Tuning a minibinder against a bacterial NmrA family regulator

The target was a bacterial transcriptional regulator of the NmrA family, possibly a single domain of it. Its binding site combined an accessible strand with a largely nonpolar helical surface beside it.

Target sequence: MTGSLAMDDLLASTGAAFRALTMPAFMDNMLRQVRSIKEQGLFSDILSAGLRQPTVAARDIAAVAARLLLDPTWSGQEEVPVLGPQDPSADGMAAVMTEVLGLPVRYERIPGDALKNQLTARGVSEAMAQGMLDMMVAADNGLNLGVTRAPRHEIDTPTTFRQWCEEALAPAVRSLA

Starting binder, 71 residues: MFKLYIYSKNEKIKEFYVDNEKELEEKIIKEIFERIKGKKPNPNGILRIRGFQDDFDLSISDDSLVEAIKS

Backbone model:
């Protein structure tokens, strides 16, 4: 952190063009639950089942980043929200998974303490687990609702959750032993 | 472990070592590099990626490949 921050400060002071990507939860995080989806028809999170949240495919993040790195025309400094084309709810995602996978999938909301225990059991520190929980609780209370989607975001990040399910989730489910 | 390099005009001016083992973040970084491979990146642009476990800065000058910069 120390050497990298000093270099970042130096580069910023030169007036170099700068972009900061910000992004919501990745669709690809769902792959952590692929066994539960296949074996139990179930995925879980702490968010309200009807809460609509932006989500983005990892490949679209990579595409946007690459396009910006290759674009000689940008100047100044700008924050670039990278959003997928839709704001699905967990219940909406379960419906899409059911259709794509051909098996019943439902969403189960779990208590925040259960998520924290799962994280600490995997070696995440208590402080980190609490911070992740606090961020997710803030998101459930509408923290992410202030970001307005522009037409460019739909063009730049076109992978829908259904398309991601067809191209990433279904193969992952099929490759389980 | 990654080595991070900062280049200016095709010359290495700084290097760092980082311990970044997050599989998804690494996959995204590798895919970025594959998409820009063999093309002419913006020599003056710095791209910071926020929302990973730690912020990353990507800085590419000339034809050289730049590993991720952990900020």
């Amino acid at each position: 952190m120390t050497g990298s921050l000093a270099m970042d400060d130096l580069l910023a002071s030169t007036g170099a063009a700068f972009r900061a990507l910000t992004m919501p939860a990745f669709m690809d995080n769902m792959l952590r639950q692929v066994r539960s989806i296949k074996e139990q028809g179930l995925f879980s999170d702490i968010l309200s089942a009807g809460l609509r949240q932006p989500t983005v495919a990892a490949r679209d993040i990579a595409a946007v980043a690459a396009r910006l790195l290759l674009d000689p025309t940008w100047s100044g400094q700008e924050e670039v929200p990278v959003l997928g084309p839709q704001d699905p709810s967990a219940d909406g995602m379960a419906a899409v998974m059911t259709e794509v996978l051909g098996l019943p999938v439902r969403y189960e909301r779990i208590p925040g303490d259960a998520l924290k225990n799962q994280l600490t059991a995997r070696g995440v520190s208590e402080a980190m687990a609490q911070g992740m929980l606090d961020m997710m609780v803030a998101a459930d209370n509408g923290l992410n609702l202030g970001v307005t989607r522009a037409p460019r975001h739909e063009i730049d990040t076109p992978t829908t959750f259904r398309q991601w399910c067809e191209e990433a989730l279904a193969p992952a489910v099929r490759s389980l032993a | 472990m990654f080595k991070l390099y900062i280049y200016s005009k095709n010359e290495k001016i700084k290097e760092f070592y980082v311990d970044n083992e997050k599989e998804l973040e690494e996959k995204i970084i590798k895919e970025i590099f594959e998409r820009i491979k063999g093309k002419k990146p913006n020599p003056n642009g710095i791209l910071r990626i926020r929302g990973f476990q730690d912020d990353f800065d990507l800085s590419i000058s000339d034809d050289s490949l730049v590993e991720a910069i952990k900020s």

Every structure and binding effect described here came from a prediction model, so each is an informed guess rather than a measurement.

At the start, the binder's first strand paired with the target's through backbone hydrogen bonds to Ala17, Arg19 and Leu21. Its first helix lay across target residues from Phe26 to Ala62, Ala66 and Leu70. Each variant was built on, and compared with, the best design so far, called the parent sequence.

The first variant changed binder Ile49, a strand residue resting on target Met23, to Lys. This was predicted to diminish binding. No reliable pose emerged, but a charged amine was probably a poor partner for the greasy methionine.

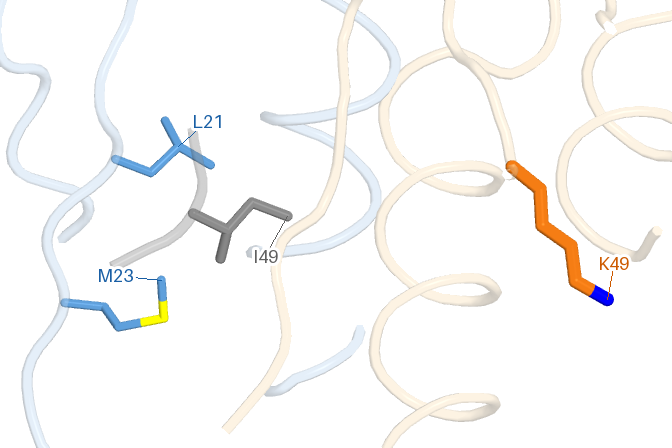
Binder Ile49 to Lys, laid onto the parent's pose near target Leu21 and Met23, with the old side chain gray, the new one orange and target residues blue. Only one of the repeated predictions is pictured each time, with dashes for its possible hydrogen bonds; the description keeps to bonds found in a majority of the models.

Next came two helix changes, Glu31 to Gln and Lys70 to Arg. Binder Glu31 lay against target Arg59 and Ala62, while Lys70 had no lasting contact. Predicted binding stayed about level. The pose moved, but Gln31 kept both neighbors and Arg70 found none, suggesting that the charge at position 31 mattered little.

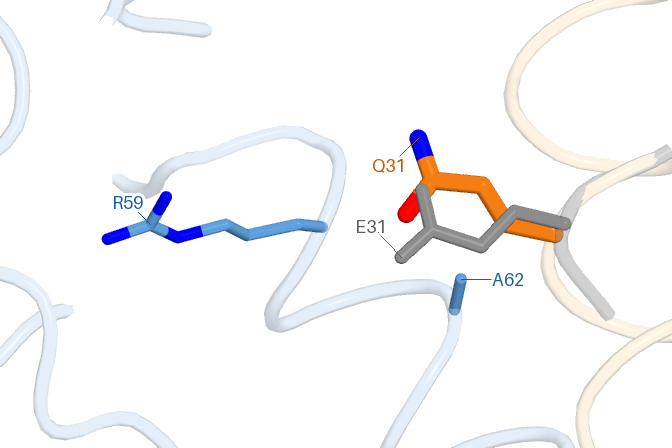
Binder Glu31 to Gln, with target Arg59 and Ala62.

Glu25, in the binder's first helix and without a regular target partner, was changed to Asp. The complex was predicted to be about as stable as before. Asp25 also stayed clear of the target. Elsewhere, binder Lys27 gained a salt bridge to target Asp28 and binder Ile28 lost contact with Ala62, perhaps offsetting each other.

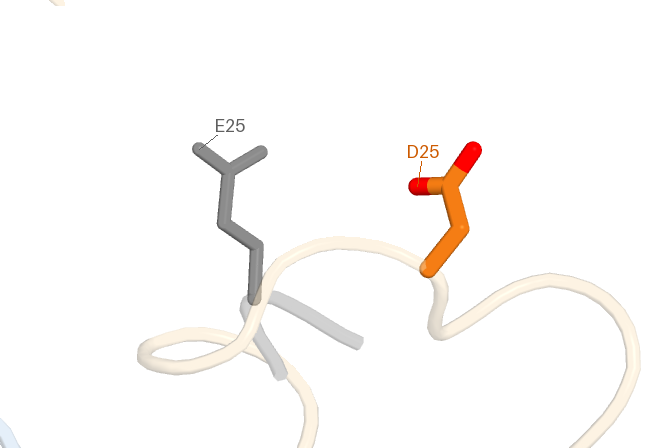
Binder Glu25 to Asp, with the old binder laid onto the new pose and no target residue close enough to draw.

Binder Asn44, a loop residue whose backbone hydrogen-bonded to that of target Ala17, became Asp. Binding was predicted to be essentially unchanged. The pose shifted and Asp44 made no consistent contact, so that bond appeared dispensable. The starting design remained the parent sequence.

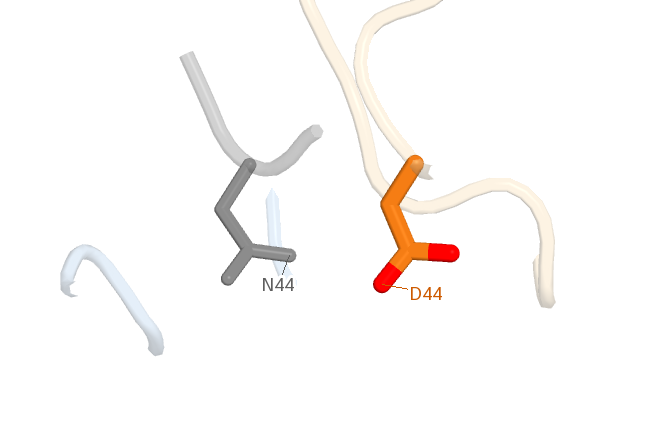
Binder Asn44 to Asp, with the old binder laid onto the new pose and no target residue within drawing range.

Another variant combined Arg35 to Leu with Ile46 to Ala. On the binder's helix, Arg35 touched target Ala63 and Ala66. On its strand, Ile46 touched Leu11, Ala16 and Phe18 and made backbone bonds to Ala17 and Arg19. Together the changes were predicted to boost binding, and both were kept. In a shifted pose, Leu35 added Ala62, while Ala46 retained only Leu11 and the backbone bonds. Binder Asn44 now bonded to the backbone of target Pro72 and Trp74. Leucine plausibly suited the alanine patch, but neither change could be credited alone.

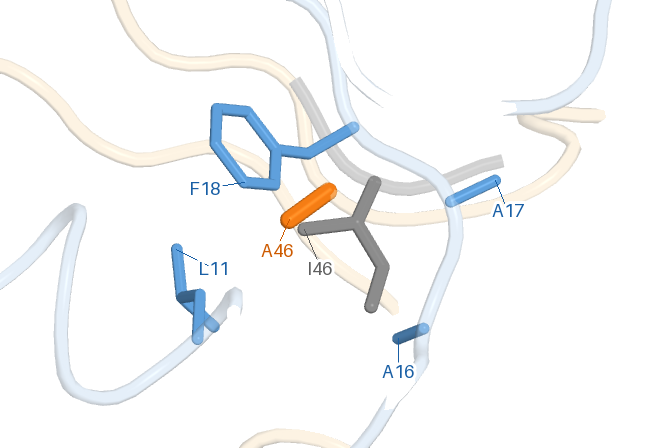
Binder Ile46 to Ala, with target Leu11, Ala16, Ala17 and Phe18.

Leu47 of the binder's strand, nestled among target Leu21, Ala65, Leu68 and Leu69, was changed to Ile. The swap was predicted to stabilize the complex and entered the parent sequence. Ile47 kept all four partners and reached Trp74, and binder Ile49 gained target Ile61, although a few contacts elsewhere lapsed. Isoleucine branches close to the backbone, which favors strands and may have fitted this hydrophobic pocket better.

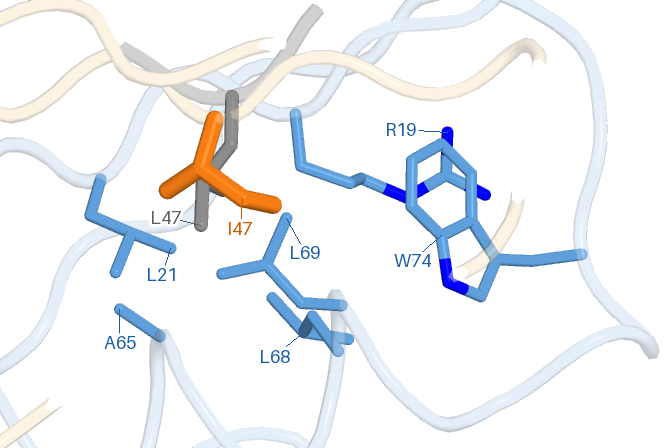
Binder Leu47 to Ile, with target Arg19, Leu21, Ala65, Leu68, Leu69 and Trp74.

Lys40 to Arg was then paired with Ala46 to Phe. Binder Lys40, in a loop, only grazed target Leu70, and Ala46 held the backbone bonds to Ala17 and Arg19. The pair was predicted to diminish binding sharply, and the model could not place the binder with confidence. A rigid ring may have crowded a spot that accepted Ala and Ile, though the arginine could also have contributed.

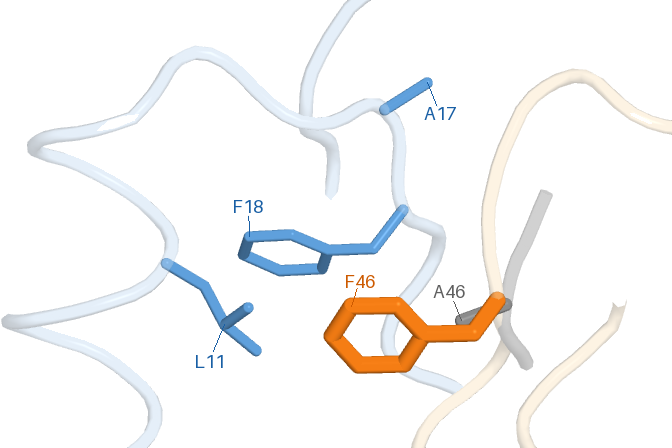
Binder Ala46 to Phe, with target Leu11, Ala17 and Phe18.

Phe52, in the loop after the binder's first strand, became Trp. It had been surrounded by target Thr22, Met23, Pro24, Leu83, Asn144 and Val147, with a backbone bond to Met23. This variant was predicted to boost binding and became the parent sequence. Trp52 preserved those contacts and added Pro54, while binder Phe56 let go of Met23. The larger ring probably filled the pocket more completely.

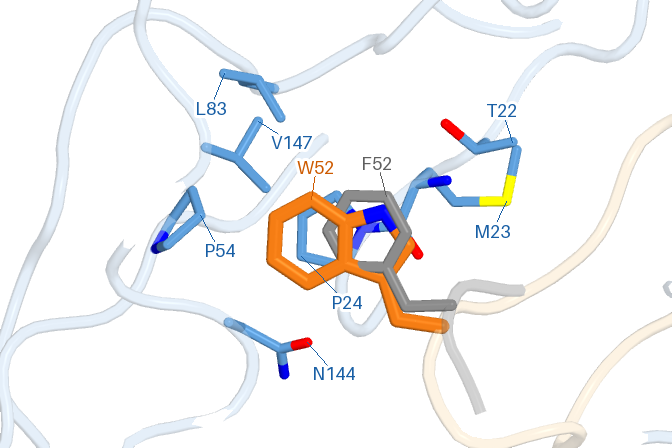
Binder Phe52 to Trp, with target Thr22, Met23, Pro24, Pro54, Leu83, Asn144 and Val147.

Binder Asn42, whose loop backbone bonded to target Leu69, was changed to Lys. The change was predicted to stabilize the complex and was carried forward. Lys42 kept that bond, added hydrogen bonds to the backbone of Pro72 and Trp74, and leaned on Trp74. Its long chain likely let an amine reach backbone carbonyls while its carbons covered nonpolar surface.

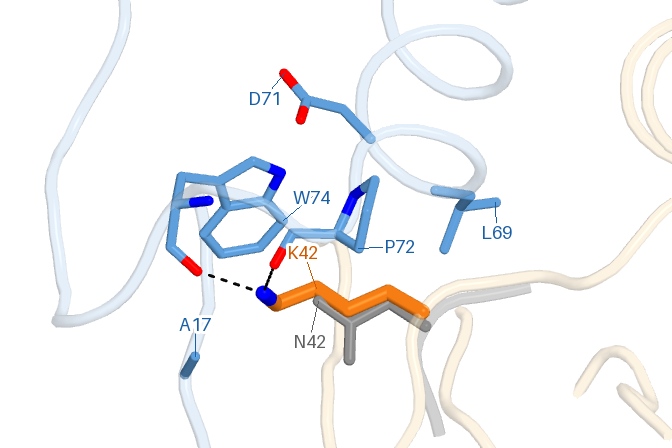
Binder Asn42 to Lys, with target Ala17, Leu69, Asp71, Pro72 and Trp74.

Ile49 to Lys was tried again, now that binder Ile49 touched both Met23 and Ile61 of the target. This time it was predicted to destabilize the complex severely. Again there was no dependable pose, and both results fitted the cost of burying a charge among hydrophobic residues.

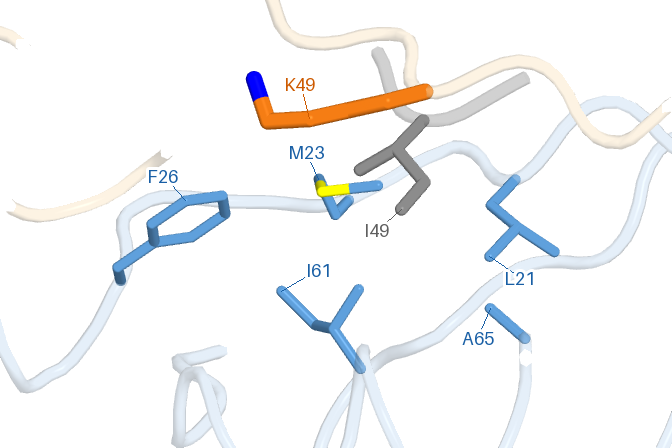
Binder Ile49 to Lys, with target Leu21, Met23, Phe26, Ile61 and Ala65.

Pro41, a binder loop residue that just brushed target Leu69 and Leu70, became Leu. Binding was predicted to diminish greatly, and the pose was left uncertain. Such faint contacts did not explain the loss. Proline's constrained backbone may have shaped the loop that presented Lys42.

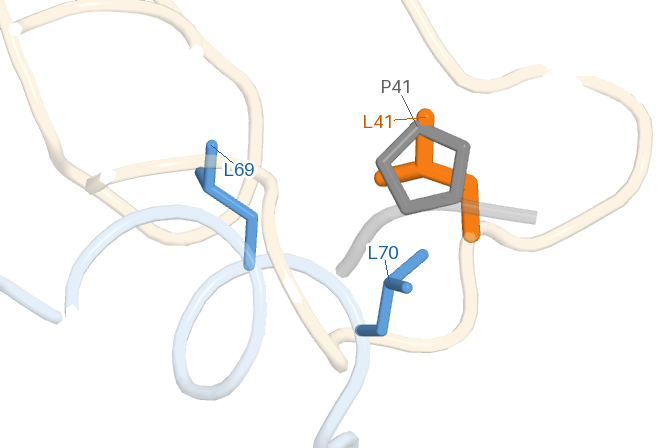
Binder Pro41 to Leu, laid onto the parent's pose near target Leu69 and Leu70.

In the binder's first helix, Leu24 sat against target Phe26 and Asp28, and it was changed to Ile. The substitution was predicted to destabilize the complex. Ile24 kept both partners and added Asn29, but the salt bridge from binder Glu21 to target Arg32 disappeared. Isoleucine's branching suits helices less well and may have disturbed the local fit.

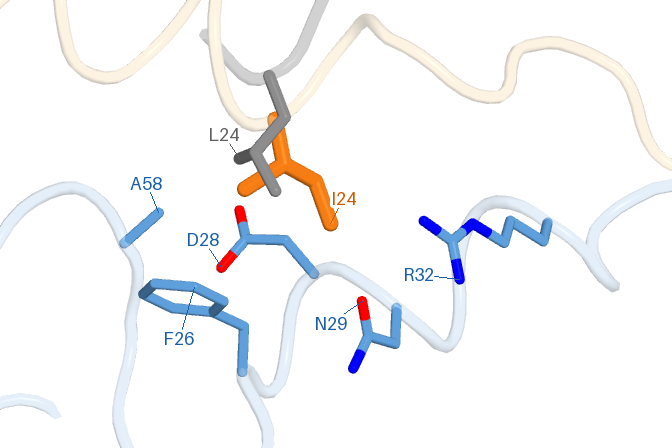
Binder Leu24 to Ile, with target Phe26, Asp28, Asn29, Arg32 and Ala58.

Binder Arg50 was changed to Ile. From the strand it had formed salt bridges with target Asp8 and Glu79, touched Ser4, and made backbone bonds to Leu21 and Met23. The variant was predicted to diminish binding by a wide margin. Ile50 held no persistent contact, the pose moved, and other contacts were lost, including the Glu21 salt bridge. Arginine's positive charge had probably anchored this end of the strand between the two acids.

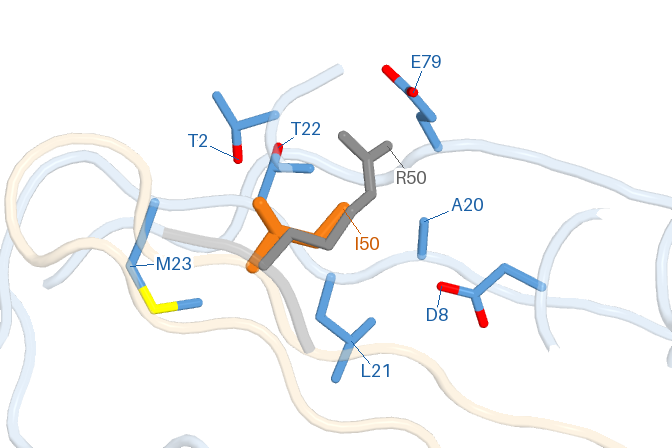
Binder Arg50 to Ile, with target Thr2, Asp8, Ala20, Leu21, Thr22, Met23 and Glu79.

Binder Lys42, which engaged target Leu69, Pro72 and Trp74, was changed to Glu. This was predicted to destabilize the complex drastically, and no trustworthy pose was found. Unlike Asn or Lys, charged glutamate cannot donate side-chain hydrogen bonds to carbonyls, and nearby target Asp71 may have repelled it.

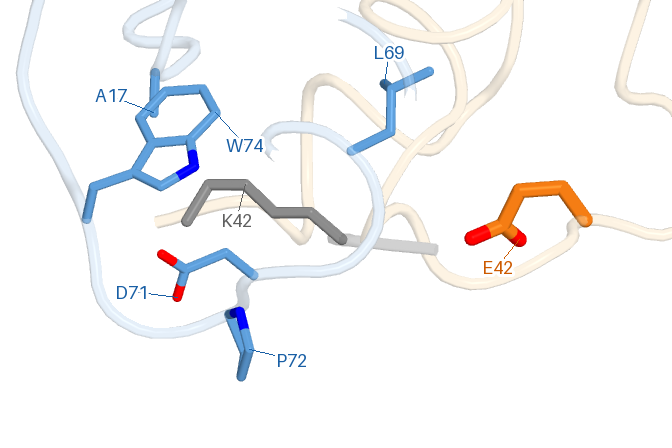
Binder Lys42 to Glu, laid onto the parent's pose near target Ala17, Leu69, Asp71, Pro72 and Trp74.

Binder Leu24, still against target Phe26 and Asp28, was also tried as Phe. The ring was predicted to diminish binding steeply. Phe24 made no stable contact and the Glu21 salt bridge was lost again, although binder Asp57 and Ile60 picked up target Ser4 and Leu69. With both Ile and Phe faring worse, this spot seemed to favor leucine's particular shape.

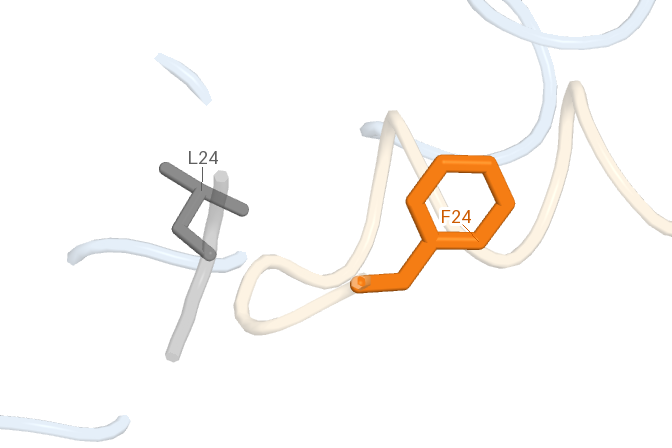
Binder Leu24 to Phe, with the old binder laid onto the new pose and no target residue near enough to draw.

The best design overall carried Arg35 to Leu, Asn42 to Lys, Ile46 to Ala, Leu47 to Ile and Phe52 to Trp. It was predicted to bind far better than the start, with a confidently modelled interface.

Final binder: MFKLYIYSKNEKIKEFYVDNEKELEEKIIKEIFELIKGKKPKPNGAIRIRGWQDDFDLSISDDSLVEAIKS

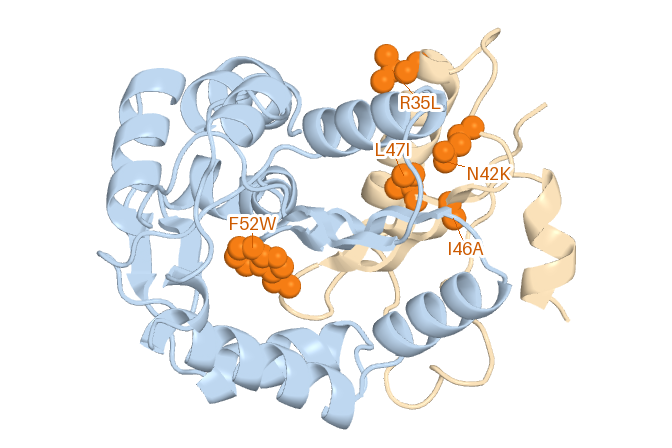
The whole final complex, with the target pale blue, the binder pale orange and side chains that differ from the start as orange spheres.

Overall, the predictions favored a binder strand paired with the target's from Ala17 to Met23. Along it they favored Ile47 and Ile49 facing the hydrophobic surface, Arg50 between target Asp8 and Glu79, and Trp52 in the pocket beyond. Binder Arg48 also bridged to Asp8 but was never varied. In the preceding loop they favored Pro41 and a lysine at 42 reaching the target's backbone. On the helix they favored Leu24 against target Phe26, and Leu35 on the alanine patch, supported only in combination with Ala46. Positions 25, 31, 44 and 70 tolerated conservative changes. The predictions argued against lysine at 49, an acid at 42, loss of Pro41 or Arg50, Ile or Phe at 24 and, less certainly, a bulky ring at 46.